Editing a minibinder against a ToxN/AbiQ family toxin

The target was a type III toxin-antitoxin system ToxN/AbiQ family toxin from Lactobacillaceae.

Target sequence: MNWCSIDETYLNYLKSYESRIPYSDYGVNHFNPFFRPLFEIEPGIIFVGAISHPQDRHRKMKNKPDFRKIFIPVHGRDGRIKKHFAGVVHLNYMFPAPESAIFNVTAQNITNFRRFSTEQQKSKYIDLLNKELKVINNEENIASRAYKLYLRKQKFPQYPISRRCFNYDKLIDLAKKWND

Starting binder: SEVARQNARDQRRNEELQRRNHRLRDQLARAKKQRNKTAAVQARIRELRRAIRRSLRQNQAVLERLEARAAAQ

Modelled complex:
Amino acid sequence: MNWCSIDETYLNYLKSYESRIPYSDYGVNHFNPFFRPLFEIEPGIIFVGAISHPQDRHRKMKNKPDFRKIFIPVHGRDGRIKKHFAGVVHLNYMFPAPESAIFNVTAQNITNFRRFSTEQQKSKYIDLLNKELKVINNEENIASRAYKLYLRKQKFPQYPISRRCFNYDKLIDLAKKWND
Amino acid sequence: SEVARQNARDQRRNEELQRRNHRLRDQLARAKKQRNKTAAVQARIRELRRAIRRSLRQNQAVLERLEARAAAQ
């Protein structure tokens, strides 16, 4: 998977049906990182996920099929490798998007999405994103977990974990009809 | 060389588009902060969102050209 930004008009279109859709605000000097593909449900319709800022209460929560804590390796003050709590992924908030609503985010275009005071600040942020993405792709295997959660929602819609998920059939229909 | 000229033009275009995106995002933030969301303000917000989308697509095309030329060398 790779980092991406989602078209704000598309997000507002989905939020008219489902207010819990994660928001990306172009007018803020802050990049809200999404990642894709979790899976491609139909040609050109791609499920995306988001990483959220870590909070202290999250440390005490257990990992679940729809909630994953993201820890990355960093060098401590003594030079030892430590785990840094970098973020959380709420897979129950995953949603479909058409390819036309998705913009790849790379080291070359990241300045379109936030400002940096120095090249060092930019490089540190890109390093953080790369470390997070490695954990999301490999150690946590987020895409596989997302697809399993989708199947669980569709097969067992009344289970508590499935009830935390969105109505994917409706959201997929909305994604297919988006034409802006 | 021709490749060097093409790269220099595309790098300048990339920087121009990044500055444009920042200006558009600042204008959008100001429009969203207005207390009275008249029809004109809402139309302005929609226009700014479309302009940002177009500018991001243009920037992606520039970066793809740069990447393609680098891979061809």

All structures and binding outcomes here were computed, not measured.

Trial 1. Four binder edits were combined: Asn14 to Gln, Arg25 to Ile, Lys32 to Asp and Arg49 to Ile. On the target, Asn14 had grazed Gln108, Arg25 had packed against Phe113, and Lys32 and Arg49 had formed salt bridges with Glu8, Lys32 also with Asp25. The variant came out far behind the starting design in the prediction. No reliable pose emerged, plausibly because an acidic patch lost its positive partners and faced a new negative charge.

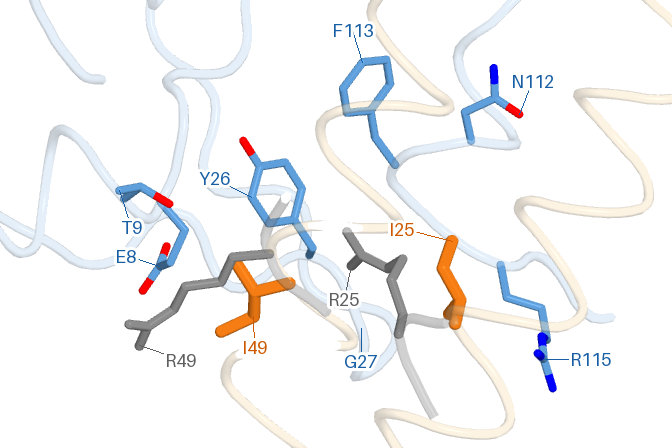
Arg25 to Ile and Arg49 to Ile near target Glu8 and Phe113, with old side chains gray, new ones orange and target residues blue. These views use one predicted model apiece and draw its polar contacts as dashes; some don't hold up in repeat predictions, and the text doesn't count them.

Trial 2. The edits were Arg25 to Glu, Arg49 to His, Arg53 to Leu and Leu56 to Asn. Arg25 and Arg49 had met target Phe113 and Glu8, Arg53 had paired with target Asp7 and Asp180, and Leu56 had rested on target Phe103, Asn112 and Phe113. The predicted effect was strongly negative. Placement was again uncertain, perhaps because charge pairing and hydrophobic packing were removed together.

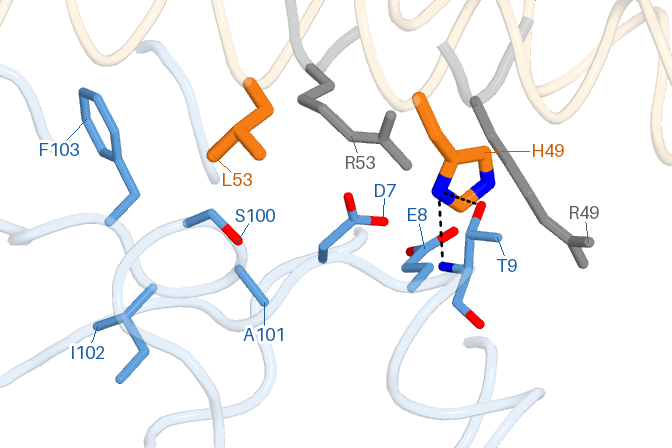
Arg53 to Leu and Arg49 to His near target Asp7, Glu8 and Phe103.

Trial 3. This trial changed Asp26 to Gln, Arg50 to Ala, Asn59 to Ser and Leu63 to Ile. In order, the old residues had paired with target Arg115, brushed Asp180, hydrogen-bonded to Asn112 and packed on Gln108 and Asn109. The design ranked lower. Ser59 and Ile63 preserved their contacts, so likelier causes were the lost salt bridges from position 26 to target Arg115 and from binder Arg53 to target Asp180.

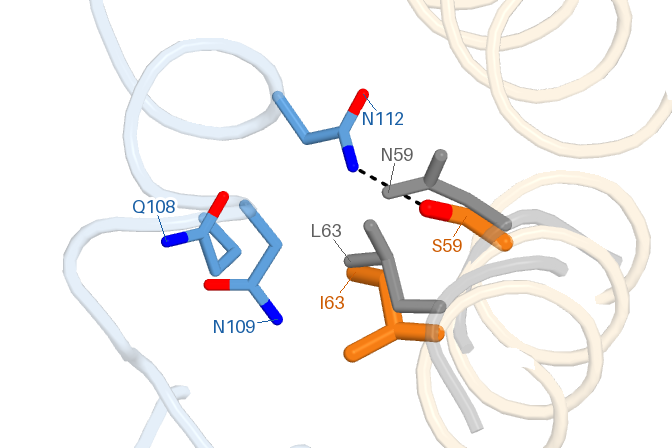
Leu63 to Ile and Asn59 to Ser beside target Gln108, Asn109 and Asn112.

Trial 4. A single edit, Asn59 to Lys, replaced a hydrogen-bond partner of target Asn112. The result was far inferior by the score. Lysine kept that bond and packed on target Asn109, but binder Leu63 lost Asn109 and binder Gln18 lost its bond to the target's Gln108 backbone. The longer chain may have crowded out its neighbours.

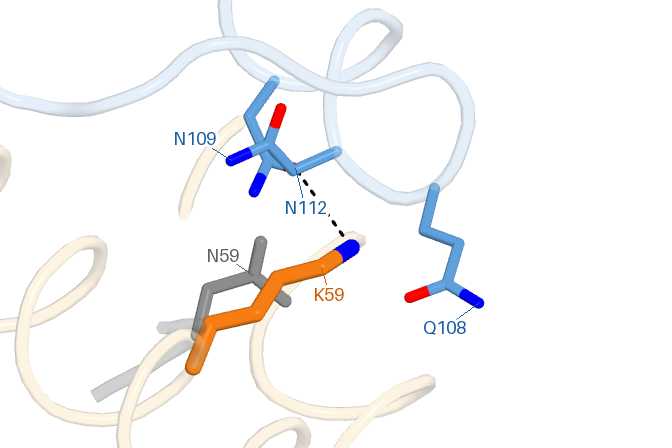
Asn59 to Lys beside target Asn109 and Asn112.

Trial 5. Leu17 to Ile and Arg50 to Lys altered residues at the margins of target Asn112 and Asp180, while Arg53 to Asp replaced the partner of target Asp7 and Asp180. The variant came out behind in the prediction. Asp53 hydrogen-bonded to target Tyr26 but sat close to both aspartates, probably turning attraction into repulsion.

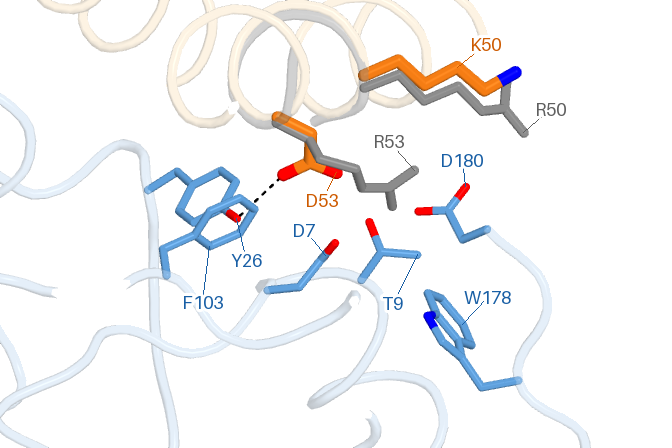
Arg53 to Asp and Arg50 to Lys near target Asp7, Tyr26 and Asp180.

Trial 6. The edit Arg25 to Gln removed a side chain that had lain against target Phe113. The ranking was essentially unchanged, and the starting design remained the current lead. Glutamine packed on target Gly27 and bonded to the Asn112 backbone, suggesting that this position did not need a charge.

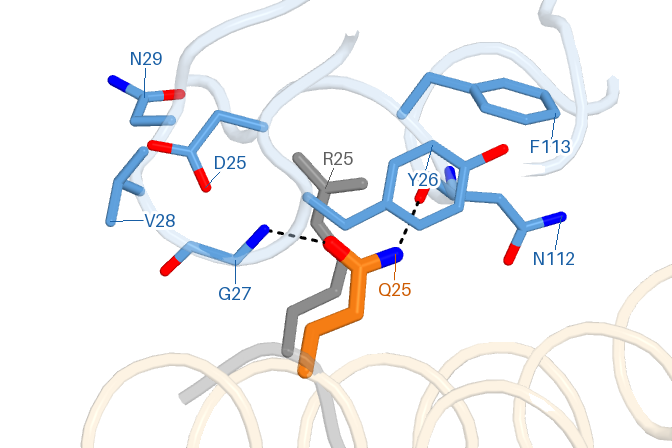
Arg25 to Gln among target Gly27, Asn112 and Phe113.

Trial 7. Arg25 to Phe, Asn59 to Thr and Leu63 to Ile changed the residues facing target Phe113, Asn112 and the Gln108–Asn109 pair, respectively. The predicted effect was negative. Phe25 lay against target His30, Ile63 packed as before, and Thr59 lost the hydrogen bond. Binder Leu56 also left target Asn112, so a looser hold on that residue may have contributed.

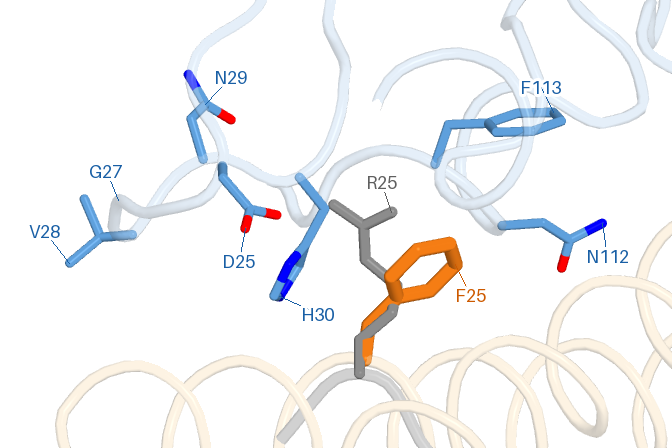
Arg25 to Phe near target His30 and Phe113.

Trial 8. Leu56 to Gly removed the side chain lying against target Phe103, Asn112 and Phe113. This design ranked lower. Glycine scarcely reached Phe103, and new contacts elsewhere apparently could not replace the hydrophobic packing. Glycine also tends to destabilize helices.

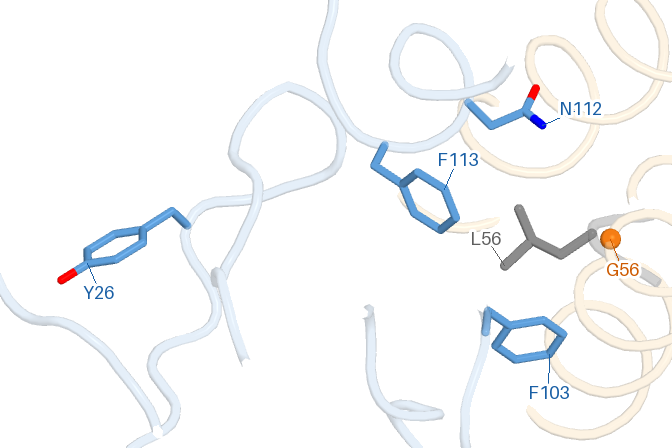
Leu56 to Gly opposite target Phe103 and Phe113.

Trial 9. The edits were His22 to Met, Arg54 to Thr, Asn59 to Ser and Glu67 to Asn. His22 had bonded to the target's Thr111 backbone and packed on Arg115, Asn59 had bonded to target Asn112, and the other two had lacked stable contacts. The variant came out ahead in the prediction and became the current lead. Flexible Met22 spread across target Val28, Asn112, Arg114 and Arg115, Ser59 kept its bond, and Asn67 gained one to target Gln108. Broader packing may have helped, though no edit was isolated.

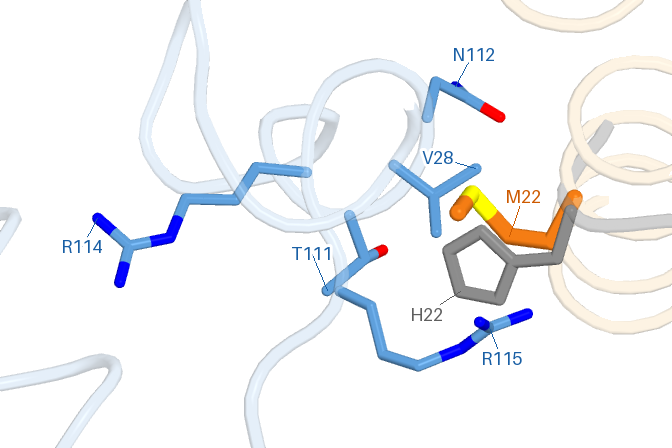
His22 to Met among target Val28, Asn112, Arg114 and Arg115.

Trial 10. Next came Arg19 to Lys, Asn21 to Thr and Arg49 to Gln. Arg19 had made no lasting contact, Asn21 now only skimmed target Asn112, and Arg49 had paired with target Glu8. The predicted effect was positive, and all three edits were carried forward. Thr21 packed on target Asn112 and Gln49 hydrogen-bonded to Glu8. A neutral donor apparently sufficed at position 49, although the source of the gain was unresolved.

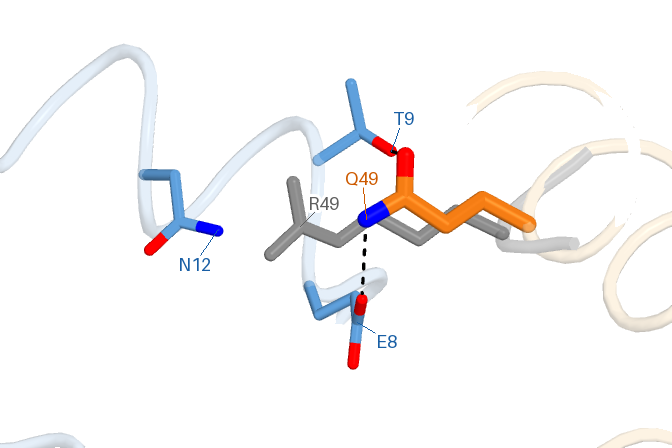
Arg49 to Gln beside target Glu8.

Trial 11. This trial combined Gln18 to Thr, Met22 to Tyr, Leu28 to Lys and Arg53 to Ile. On the target, Gln18 and Met22 had covered Thr111 and Asn112, Met22 also Val28 and Arg115; Leu28 had grazed Glu8, and Arg53 had paired with Asp7. The design ranked far lower. Thr18 and Tyr22 made hydrogen bonds and Lys28 paired with target Glu8, but losing methionine's packing and the Asp7 salt bridge probably outweighed these contacts.

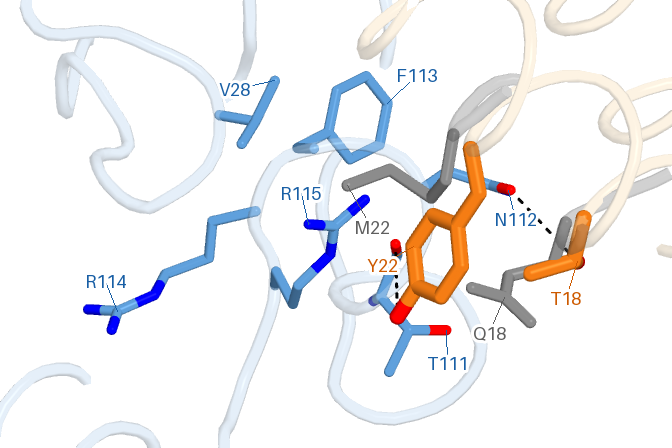
Met22 to Tyr and Gln18 to Thr near target Val28, Thr111 and Asn112.

Trial 12. Leu56 to Ile swapped isomers against target Phe103, Asn112 and Phe113. Superior by the score, this variant became the current lead. Isoleucine kept the same partners, while on the binder's other helix Asn14 bonded to the target's Gln108 backbone, Gln18 packed on Asn109 and Thr21 bonded to Asn112. The different branching may have seated both helices better.

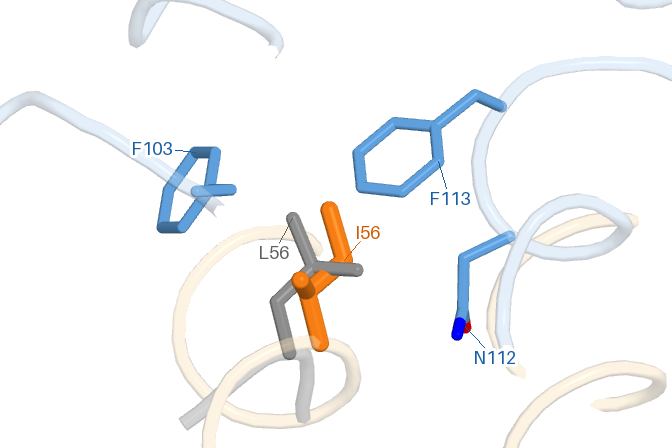
Leu56 to Ile against target Phe103, Asn112 and Phe113.

Trial 13. Asn67 to Val changed a residue that by now only brushed target Gln108. The variant came out far behind in the prediction. The binder adopted another pose, with Val67 against target Lys148. The faint original contact did not explain so large a shift.

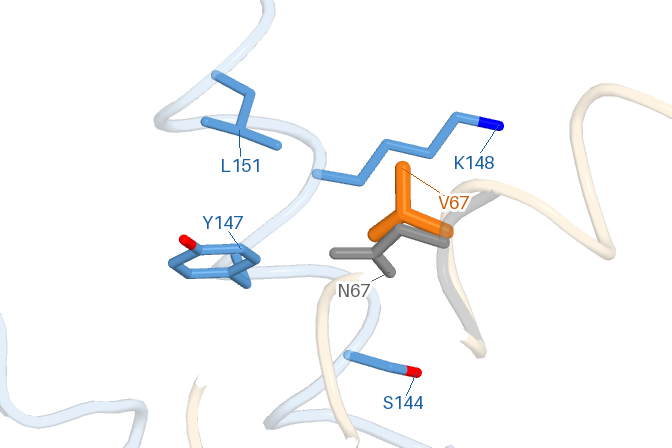
Asn67 to Val near target Lys148, with the old binder laid onto the new pose.

Trial 14. The edits were Arg25 to Lys, Asp26 to Asn, Leu28 to Arg and Gln49 to Phe. Arg25 had bonded to the target's Gly27 backbone, Asp26 had paired with target Arg115, Leu28 had grazed target Glu8, and Gln49 had bonded to it. The predicted effect was strongly negative. Arg28 paired with target Glu8 and Asp25, but binder Lys32 lost Glu8, Phe49 could only pack against it, and Asn26 scarcely reached Arg115. The added salt bridges apparently could not offset those losses.

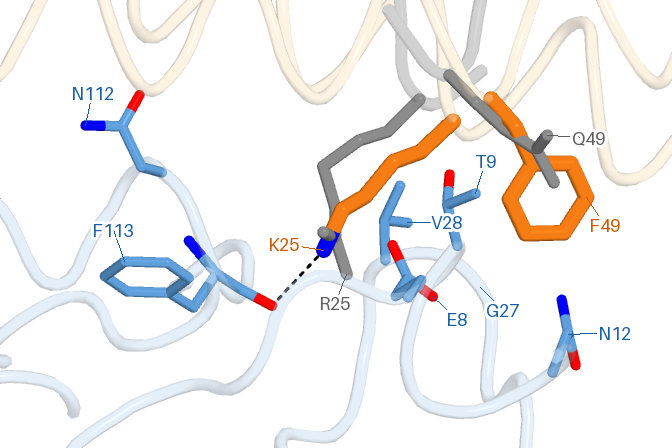
Arg25 to Lys and Gln49 to Phe near target Glu8, Gly27 and Phe113.

Trial 15. Arg25 to Tyr, Leu63 to Tyr, Leu66 to Val and Asn67 to Tyr were made together. Arg25 had bonded to target Gly27, Leu63 had packed on target Gln108 and Asn109, and the last two had skimmed Gln108. The result was inferior by the score. Tyr25 lay against target His30, Tyr63 kept only Gln108, and positions 66 and 67 lost contact, suggesting that the added bulk fitted poorly.

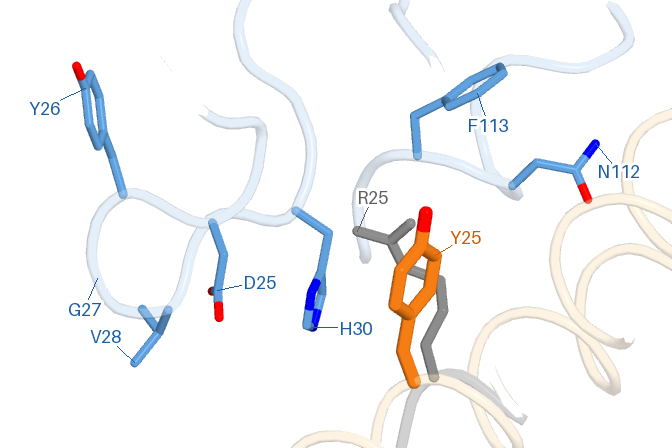
Arg25 to Tyr near target Gly27 and His30.

Trial 16. Thr21 to Leu replaced a residue that had both packed on and hydrogen-bonded to target Asn112. The design ranked lower. Leucine kept only the packing, and binder Asn14 and Gln18 lost their bonds to the target's Gln108 backbone. Threonine's small size and hydroxyl probably suited this polar loop better.

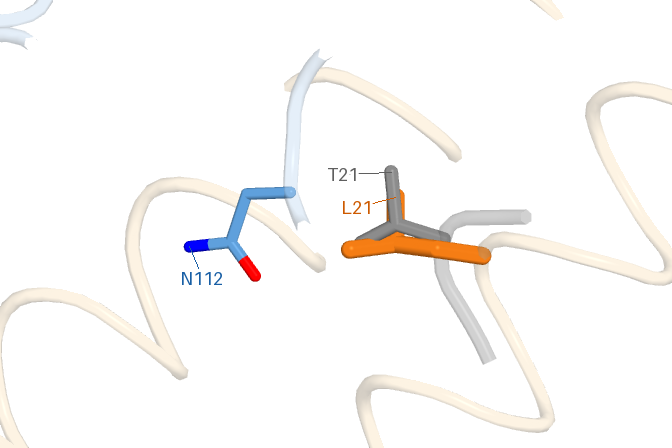
Thr21 to Leu beside target Asn112.

The best design came from trial 12 and ranked far higher than the start, with a confidently predicted interface. It carried Lys19, Thr21, Met22, Gln49, Thr54, Ile56, Ser59 and Asn67.

Final binder: SEVARQNARDQRRNEELQKRTMRLRDQLARAKKQRNKTAAVQARIRELQRAIRTSIRQSQAVLERLNARAAAQ

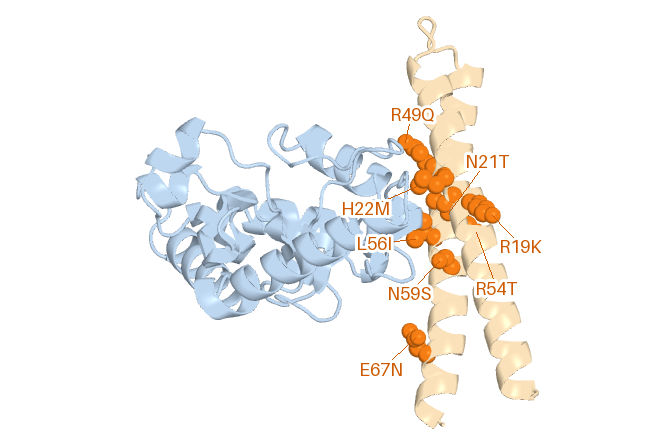
The final complex, with the target pale blue, the binder pale orange and side chains that differ from the start as orange spheres.

The predictions favored a binder that surrounded target Asn112 with polar partners: Gln18 and small hydroxyl-bearing residues at 21 and 59, with Asn14, Gln60 and Leu63 holding target Gln108 and Asn109. They favored a branched hydrophobic residue, preferably isoleucine, at 56 against target Phe103 and Phe113, and flexible methionine at 22. The preferred designs matched charges, pairing binder Asp26 with target Arg115, Lys32 with Glu8, Arg53 with Asp7 and Arg57 with Asp180, while neutral glutamine served at 49.

Single edits argued against leucine at 21, glycine at 56, lysine at 59 and valine at 67. With less certainty, combined edits argued against aromatics at 25, removing the charge at 26 or 53, and placing acidic side chains opposite the target's acidic patch.